Engineer: The target is a DUF222 domain-containing protein from Microbacteriaceae, possibly just one domain of it: MTTPYEQEMLDKMDLLLGAVQLAYAEEIKTARADLRSDPVIAAILDTCEDWTASATVINEAVRVSESGKRTVQRRIADLIGKRALMSRGAGASMSYKSTGLL

The starting design is a 76-residue minibinder: MRERIAREASEIIDELIEGFRRRQRRHSLEEVAKYFSEILRYKEDFKENGNEDSLRKLLEALLEFREFLRESSEEA

How does it sit?

Analyst: The structures here are models, and every effect on binding is a prediction drawn from them. The binder's first two helices lie along the target's helical stretch from Tyr5 to Ile28, with the third touching Met9. Its second helix also reaches target Trp51, Arg83, Lys97 and Leu101.

Engineer: The first trial is F46L. Binder Phe46 rests against target Glu6, Met9 and Leu10. Does the mutation weaken binding?

Analyst: Yes, predicted binding is weaker. Leucine only grazes target Met9 and Leu10, and may fit this spot less well than the flat ring.

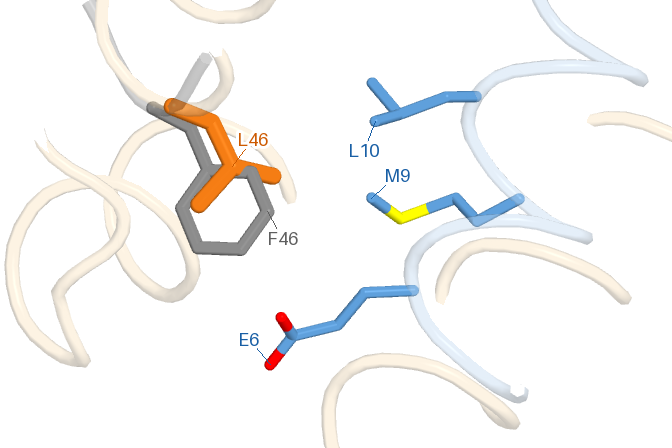
F46L beside target Glu6, Met9 and Leu10, with the old side chain gray, the new one orange and target residues blue. In every panel, a dashed line is a polar contact in that particular model; the description keeps to bonds found in a majority of the models.

Engineer: In I13A+R25V, binder Ile13 touches target Lys12, Met13 and Leu16, while Arg25 contacts target Ala23 and Tyr24 and pairs with Glu27. Would dropping this trial mean missing a better binder?

Analyst: No, it is predicted to bind about the same. Both replacements hardly reach the target. New contacts elsewhere, including binder Lys43 with target Asp14, might compensate.

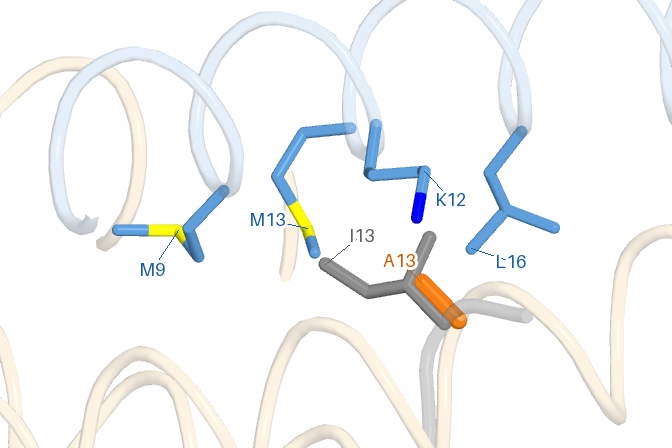
I13A with target Met9, Lys12, Met13 and Leu16.

Engineer: Consider E44K. Binder Glu44 hydrogen-bonds to target Trp51 and forms a salt bridge with Lys97. Is the effect on affinity positive, negative or null?

Analyst: Negative, by prediction. Lysine lies against target Trp51 and Arg88 but loses both polar links. A positive charge probably sits poorly near the target's Arg88 and Lys97.

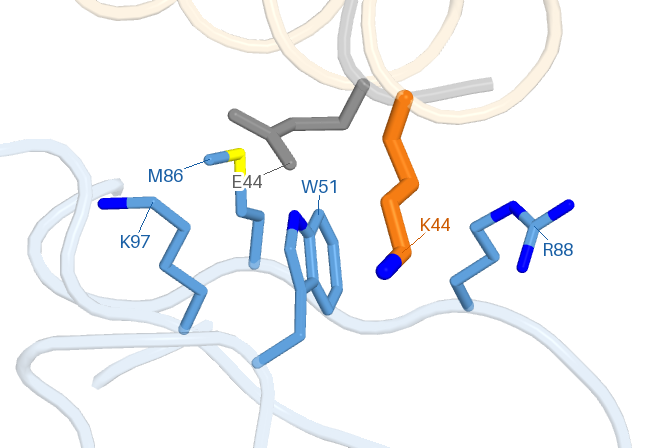
E44K with target Trp51, Met86, Arg88 and Lys97.

Engineer: Binder Lys34 just brushes target Arg83. Does K34Q make a weaker binder?

Analyst: No, modeled binding is essentially unchanged. Glutamine is equally peripheral, so the charge seems to matter little.

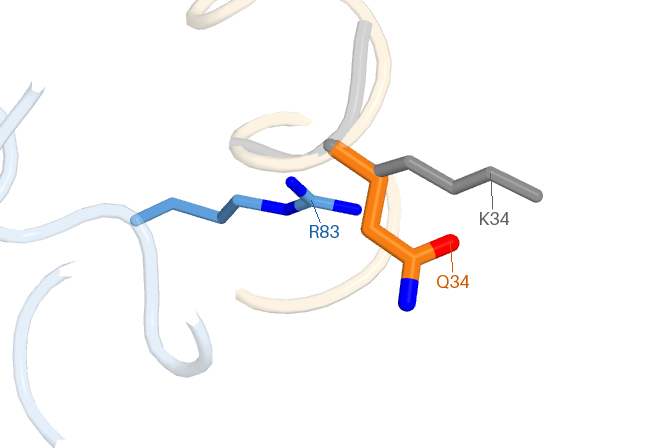
K34Q near target Arg83.

Engineer: With I17M+F46N, binder Ile17 starts against target Leu15 and Leu16, and Phe46 against Glu6, Met9 and Leu10. Would I miss an improvement by skipping it?

Analyst: No, predicted binding declines. Methionine retains both leucine contacts, while asparagine only skims target Thr2 and Leu10. A small polar group on a largely greasy patch is the likelier cause, though the pair doesn't isolate it.

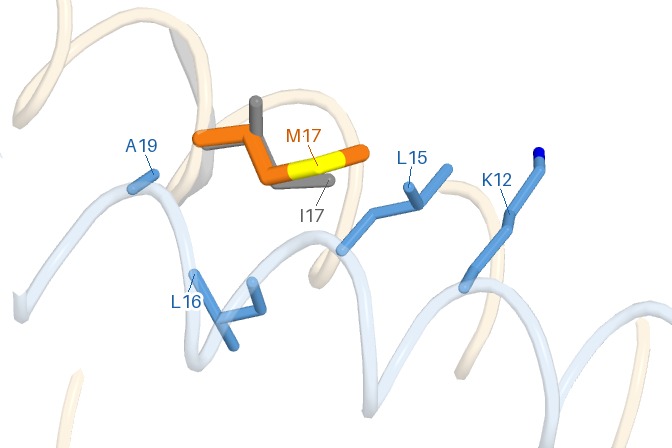
I17M with target Lys12, Leu15, Leu16 and Ala19.

Engineer: I17Q+L40E replaces that same isoleucine and binder Leu40, which meets target Met86, Thr99 and Leu101. Which way does affinity move?

Analyst: The computed effect is roughly null. Of those target contacts, glutamine keeps only Leu15 and glutamate only Met86. Apparently neither position strictly needs a large hydrophobic residue.

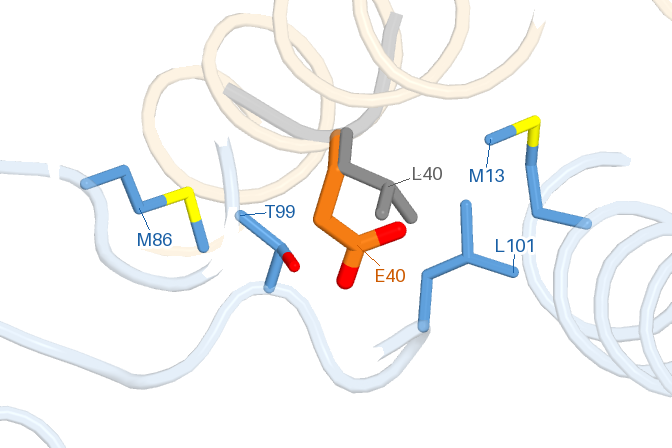
L40E with target Met13, Met86, Thr99 and Leu101.

Engineer: Binder Ile39 sits against target Met13. Does I39V weaken binding?

Analyst: No, predicted binding is stronger, and I39V enters the working design. Valine still touches target Met13, and binder Leu29 gains target Leu102. The shorter side chain may let the helix settle differently, but the contacts don't really explain the gain.

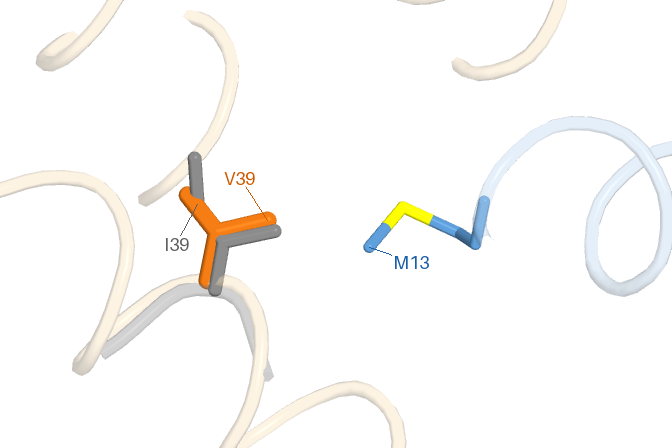
I39V beside target Met13.

Engineer: In the working design, binder Phe36 touches target Leu16, Leu17, Val20 and Leu101. If I set F36H aside, do I lose a better binder?

Analyst: No, expected binding is about the same. Histidine reaches the same target residues, suggesting that a more polar ring can fill this space.

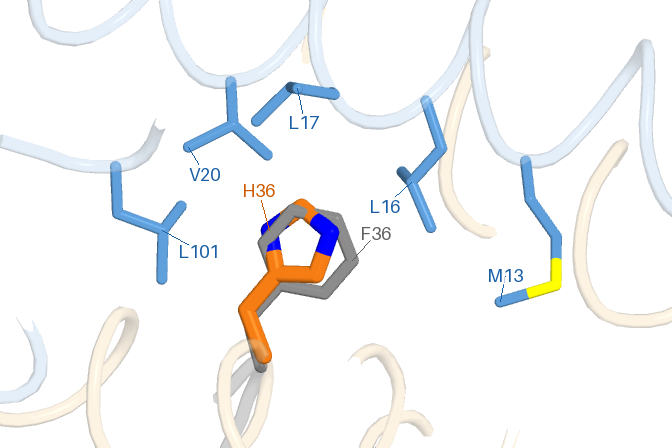
F36H with target Met13, Leu16, Leu17, Val20 and Leu101.

Engineer: Binder Ser28, in a loop, has only a glancing contact with target Tyr24. Is S28T positive, negative or null?

Analyst: Null in the predictions. Threonine stays just as distant, so its extra methyl probably has little to press against.

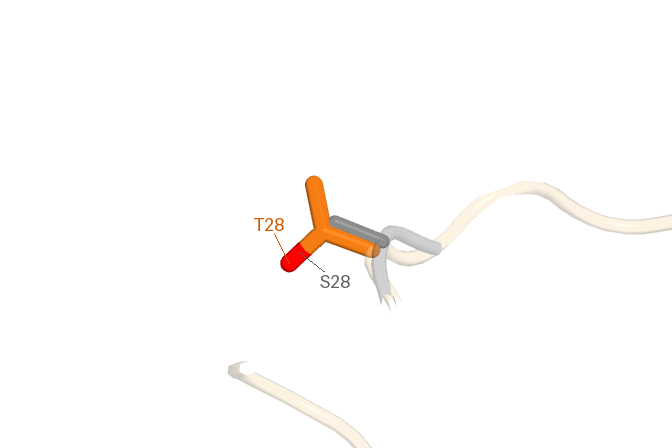
S28T, with no target residue near enough to draw.

Engineer: Take F36Y+L40A. Binder Phe36 lies against target Leu16, Leu17, Val20 and Leu101, and Leu40 now touches Thr99 and Leu101. Is the result a weaker binder?

Analyst: No, a stronger one by prediction, and both mutations join I39V in the working design. Tyrosine contacts target Leu17, Val20, Thr99 and Leu101 and hydrogen-bonds to Gln21, while alanine meets target Leu17. Shrinking one side chain may make room for the other and its hydroxyl, but neither can be credited alone.

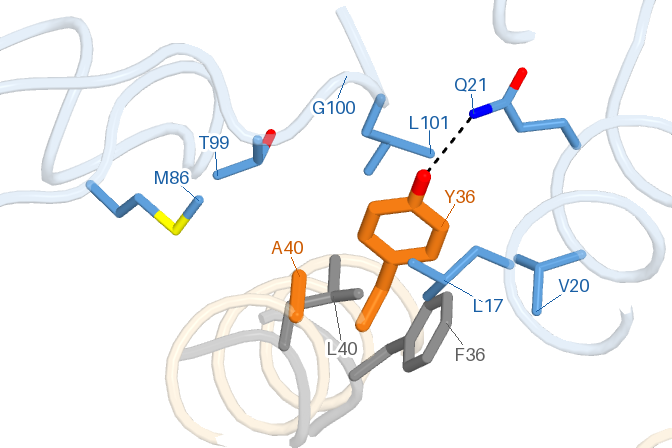
F36Y+L40A with target Leu17, Val20, Gln21, Thr99 and Leu101.

Engineer: For S10I+F46V, binder Ser10 grazes target Met9 and Lys12, and Phe46 still covers Glu6, Met9 and Leu10. Would leaving it out cost me a better binder?

Analyst: No, modeled binding stays about level. Isoleucine rests on target Glu8, Met9 and Lys12, while valine keeps only Leu10. A gain could be offsetting a loss, or both could be neutral.

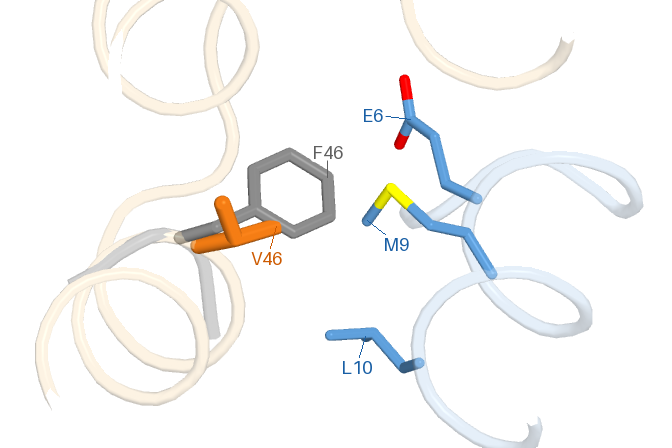
F46V with target Glu6, Met9 and Leu10.

Engineer: Binder Gly50 is a loop residue with no consistent target contact. What does G50P do to affinity?

Analyst: The predicted effect is about null. Proline touches target Met1 and Thr2, and binder Arg2 hydrogen-bonds to the Met1 backbone. Chain ends are often mobile, which may make these contacts worth little.

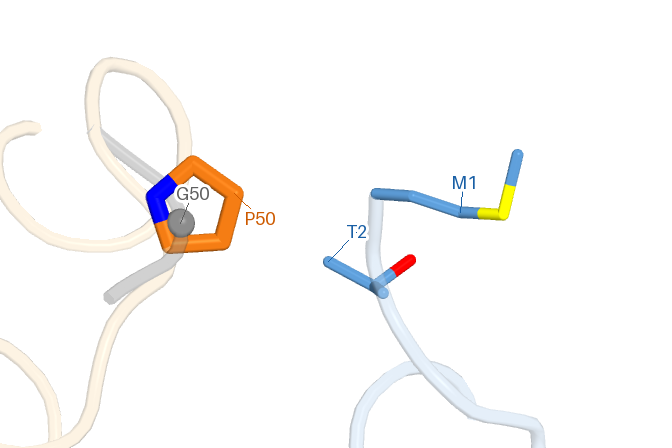
G50P near target Met1 and Thr2.

Engineer: In R25V+K34P, binder Arg25 lies on target Tyr24 and pairs with Glu27, and Lys34 now rests against target Arg83. Does binding weaken?

Analyst: Yes, it is predicted to. Both replacements make only faint contact, and binder Ser37 and Glu38 lose their polar links to target Arg83. R25V was tolerated alongside I13A, so I suspect proline distorts the second helix, although this trial doesn't separate the two.

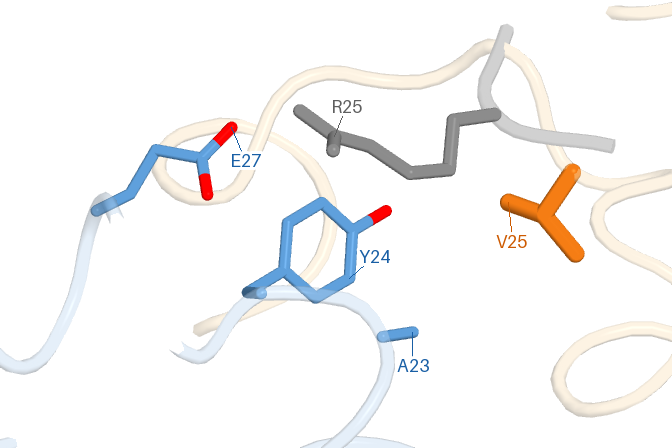
R25V with target Ala23, Tyr24 and Glu27.

Engineer: F46M again replaces the binder ring on target Glu6, Met9 and Leu10. I'm tempted to drop it. Would I miss a better binder?

Analyst: No, computed binding is about the same. Methionine keeps only target Glu6 from that patch. Since leucine fared worse in the starting design, lost contact alone doesn't explain this position; flexibility or the changed background may matter.

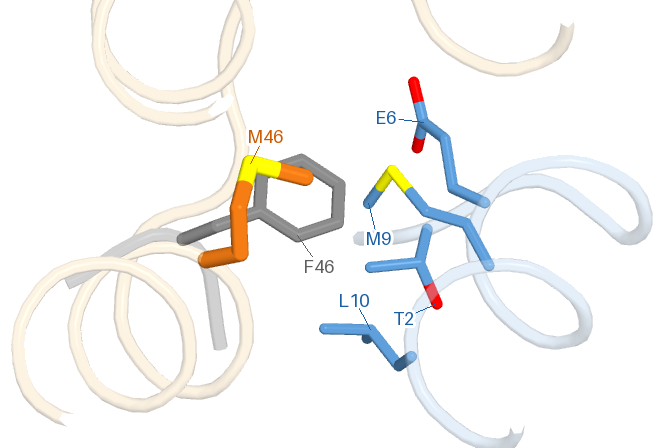
F46M with target Thr2, Glu6, Met9 and Leu10.

Engineer: Binder Lys47 leans on target Leu10. Is K47Q positive, negative or null?

Analyst: Null, as modeled. Glutamine preserves the contact, which presumably depends on the side chain's carbons rather than its charge.

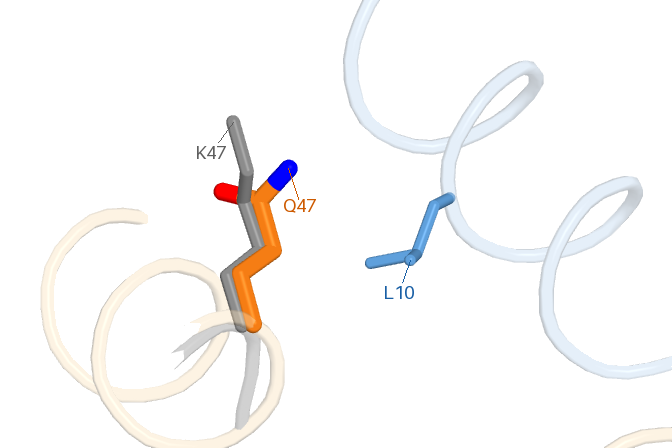
K47Q beside target Leu10.

Engineer: Binder Tyr36 touches target Leu17, Val20, Thr99 and Leu101 and hydrogen-bonds to Gln21. Does Y36S make a weaker binder?

Analyst: Yes, weaker in the predictions. Serine scarcely reaches target Leu17 and Leu101, the hydrogen bond disappears, and binder Ala40 loses target Leu17. Its hydroxyl is on too short a side chain, and removing the ring probably leaves a cavity.

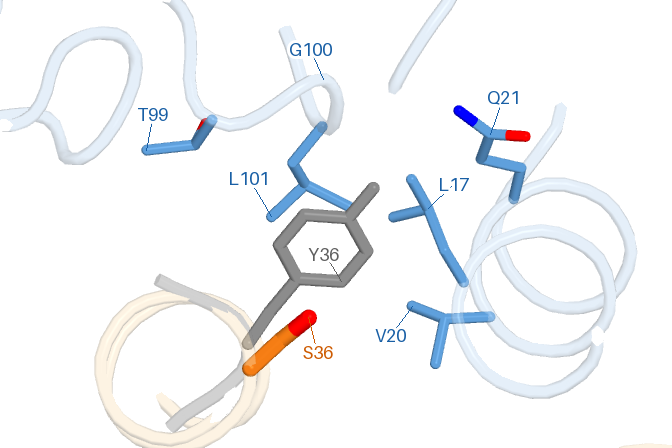
Y36S with target Leu17, Val20, Gln21, Thr99 and Leu101.

Engineer: Binder Arg2 forms a salt bridge with target Glu6. Would passing over R2A mean missing a better binder?

Analyst: No, predicted binding is about the same. Alanine gives up the salt bridge, which may contribute little at the end of a helix, where water can compete.

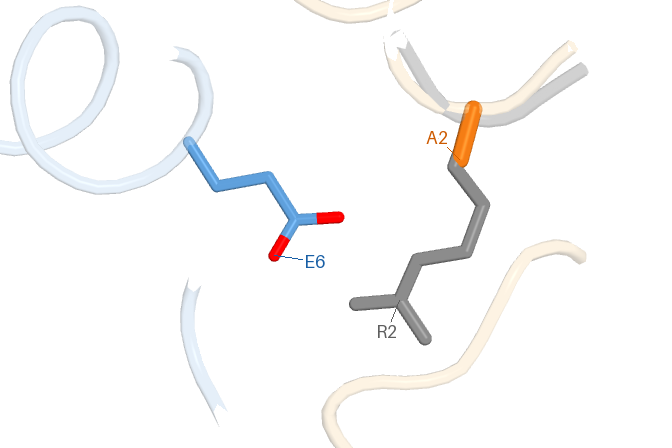
R2A near target Glu6.

Engineer: Which design comes out best overall?

Analyst: The one carrying F36Y+I39V+L40A, predicted to bind better than the start and with a confidently modeled interface: MRERIAREASEIIDELIEGFRRRQRRHSLEEVAKYYSEVARYKEDFKENGNEDSLRKLLEALLEFREFLRESSEEA

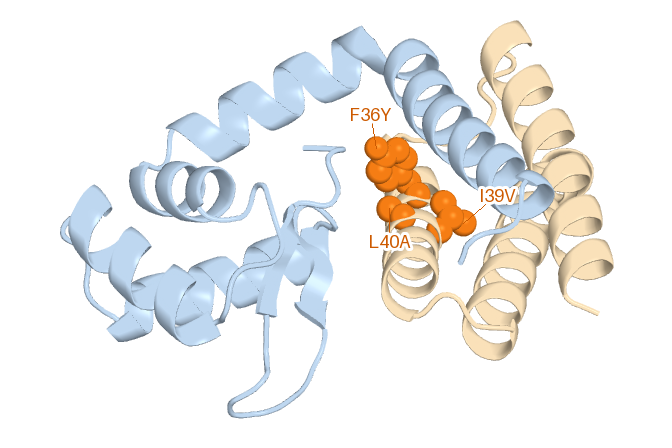
The whole final complex, with the target pale blue, the binder pale orange and side chains that differ from the start as orange spheres.

Engineer: So what does this target want from a binder?

Analyst: The predictions favor a ring at binder position 36, against target Leu17, Val20 and Leu101. The best arrangement has tyrosine there, reaching target Gln21, together with alanine at 40 and valine at 39. They also favor glutamate at binder position 44, facing target Trp51 and Lys97. Phenylalanine suits position 46, over target Met9 and Leu10, though methionine holds level, as does valine paired with S10I.

Binder Phe20 and Leu29 make broad hydrophobic contact around target Tyr24, but no trial tests them. Extra contacts at the target's N-terminus bring no predicted gain, and the binder's charges at 2, 34 and 47 appear dispensable.

The predictions argue against serine at binder position 36, lysine at 44 and leucine at 46. Less certainly, because each came with another mutation, they disfavor asparagine at 46 and proline at 34, inside the second helix.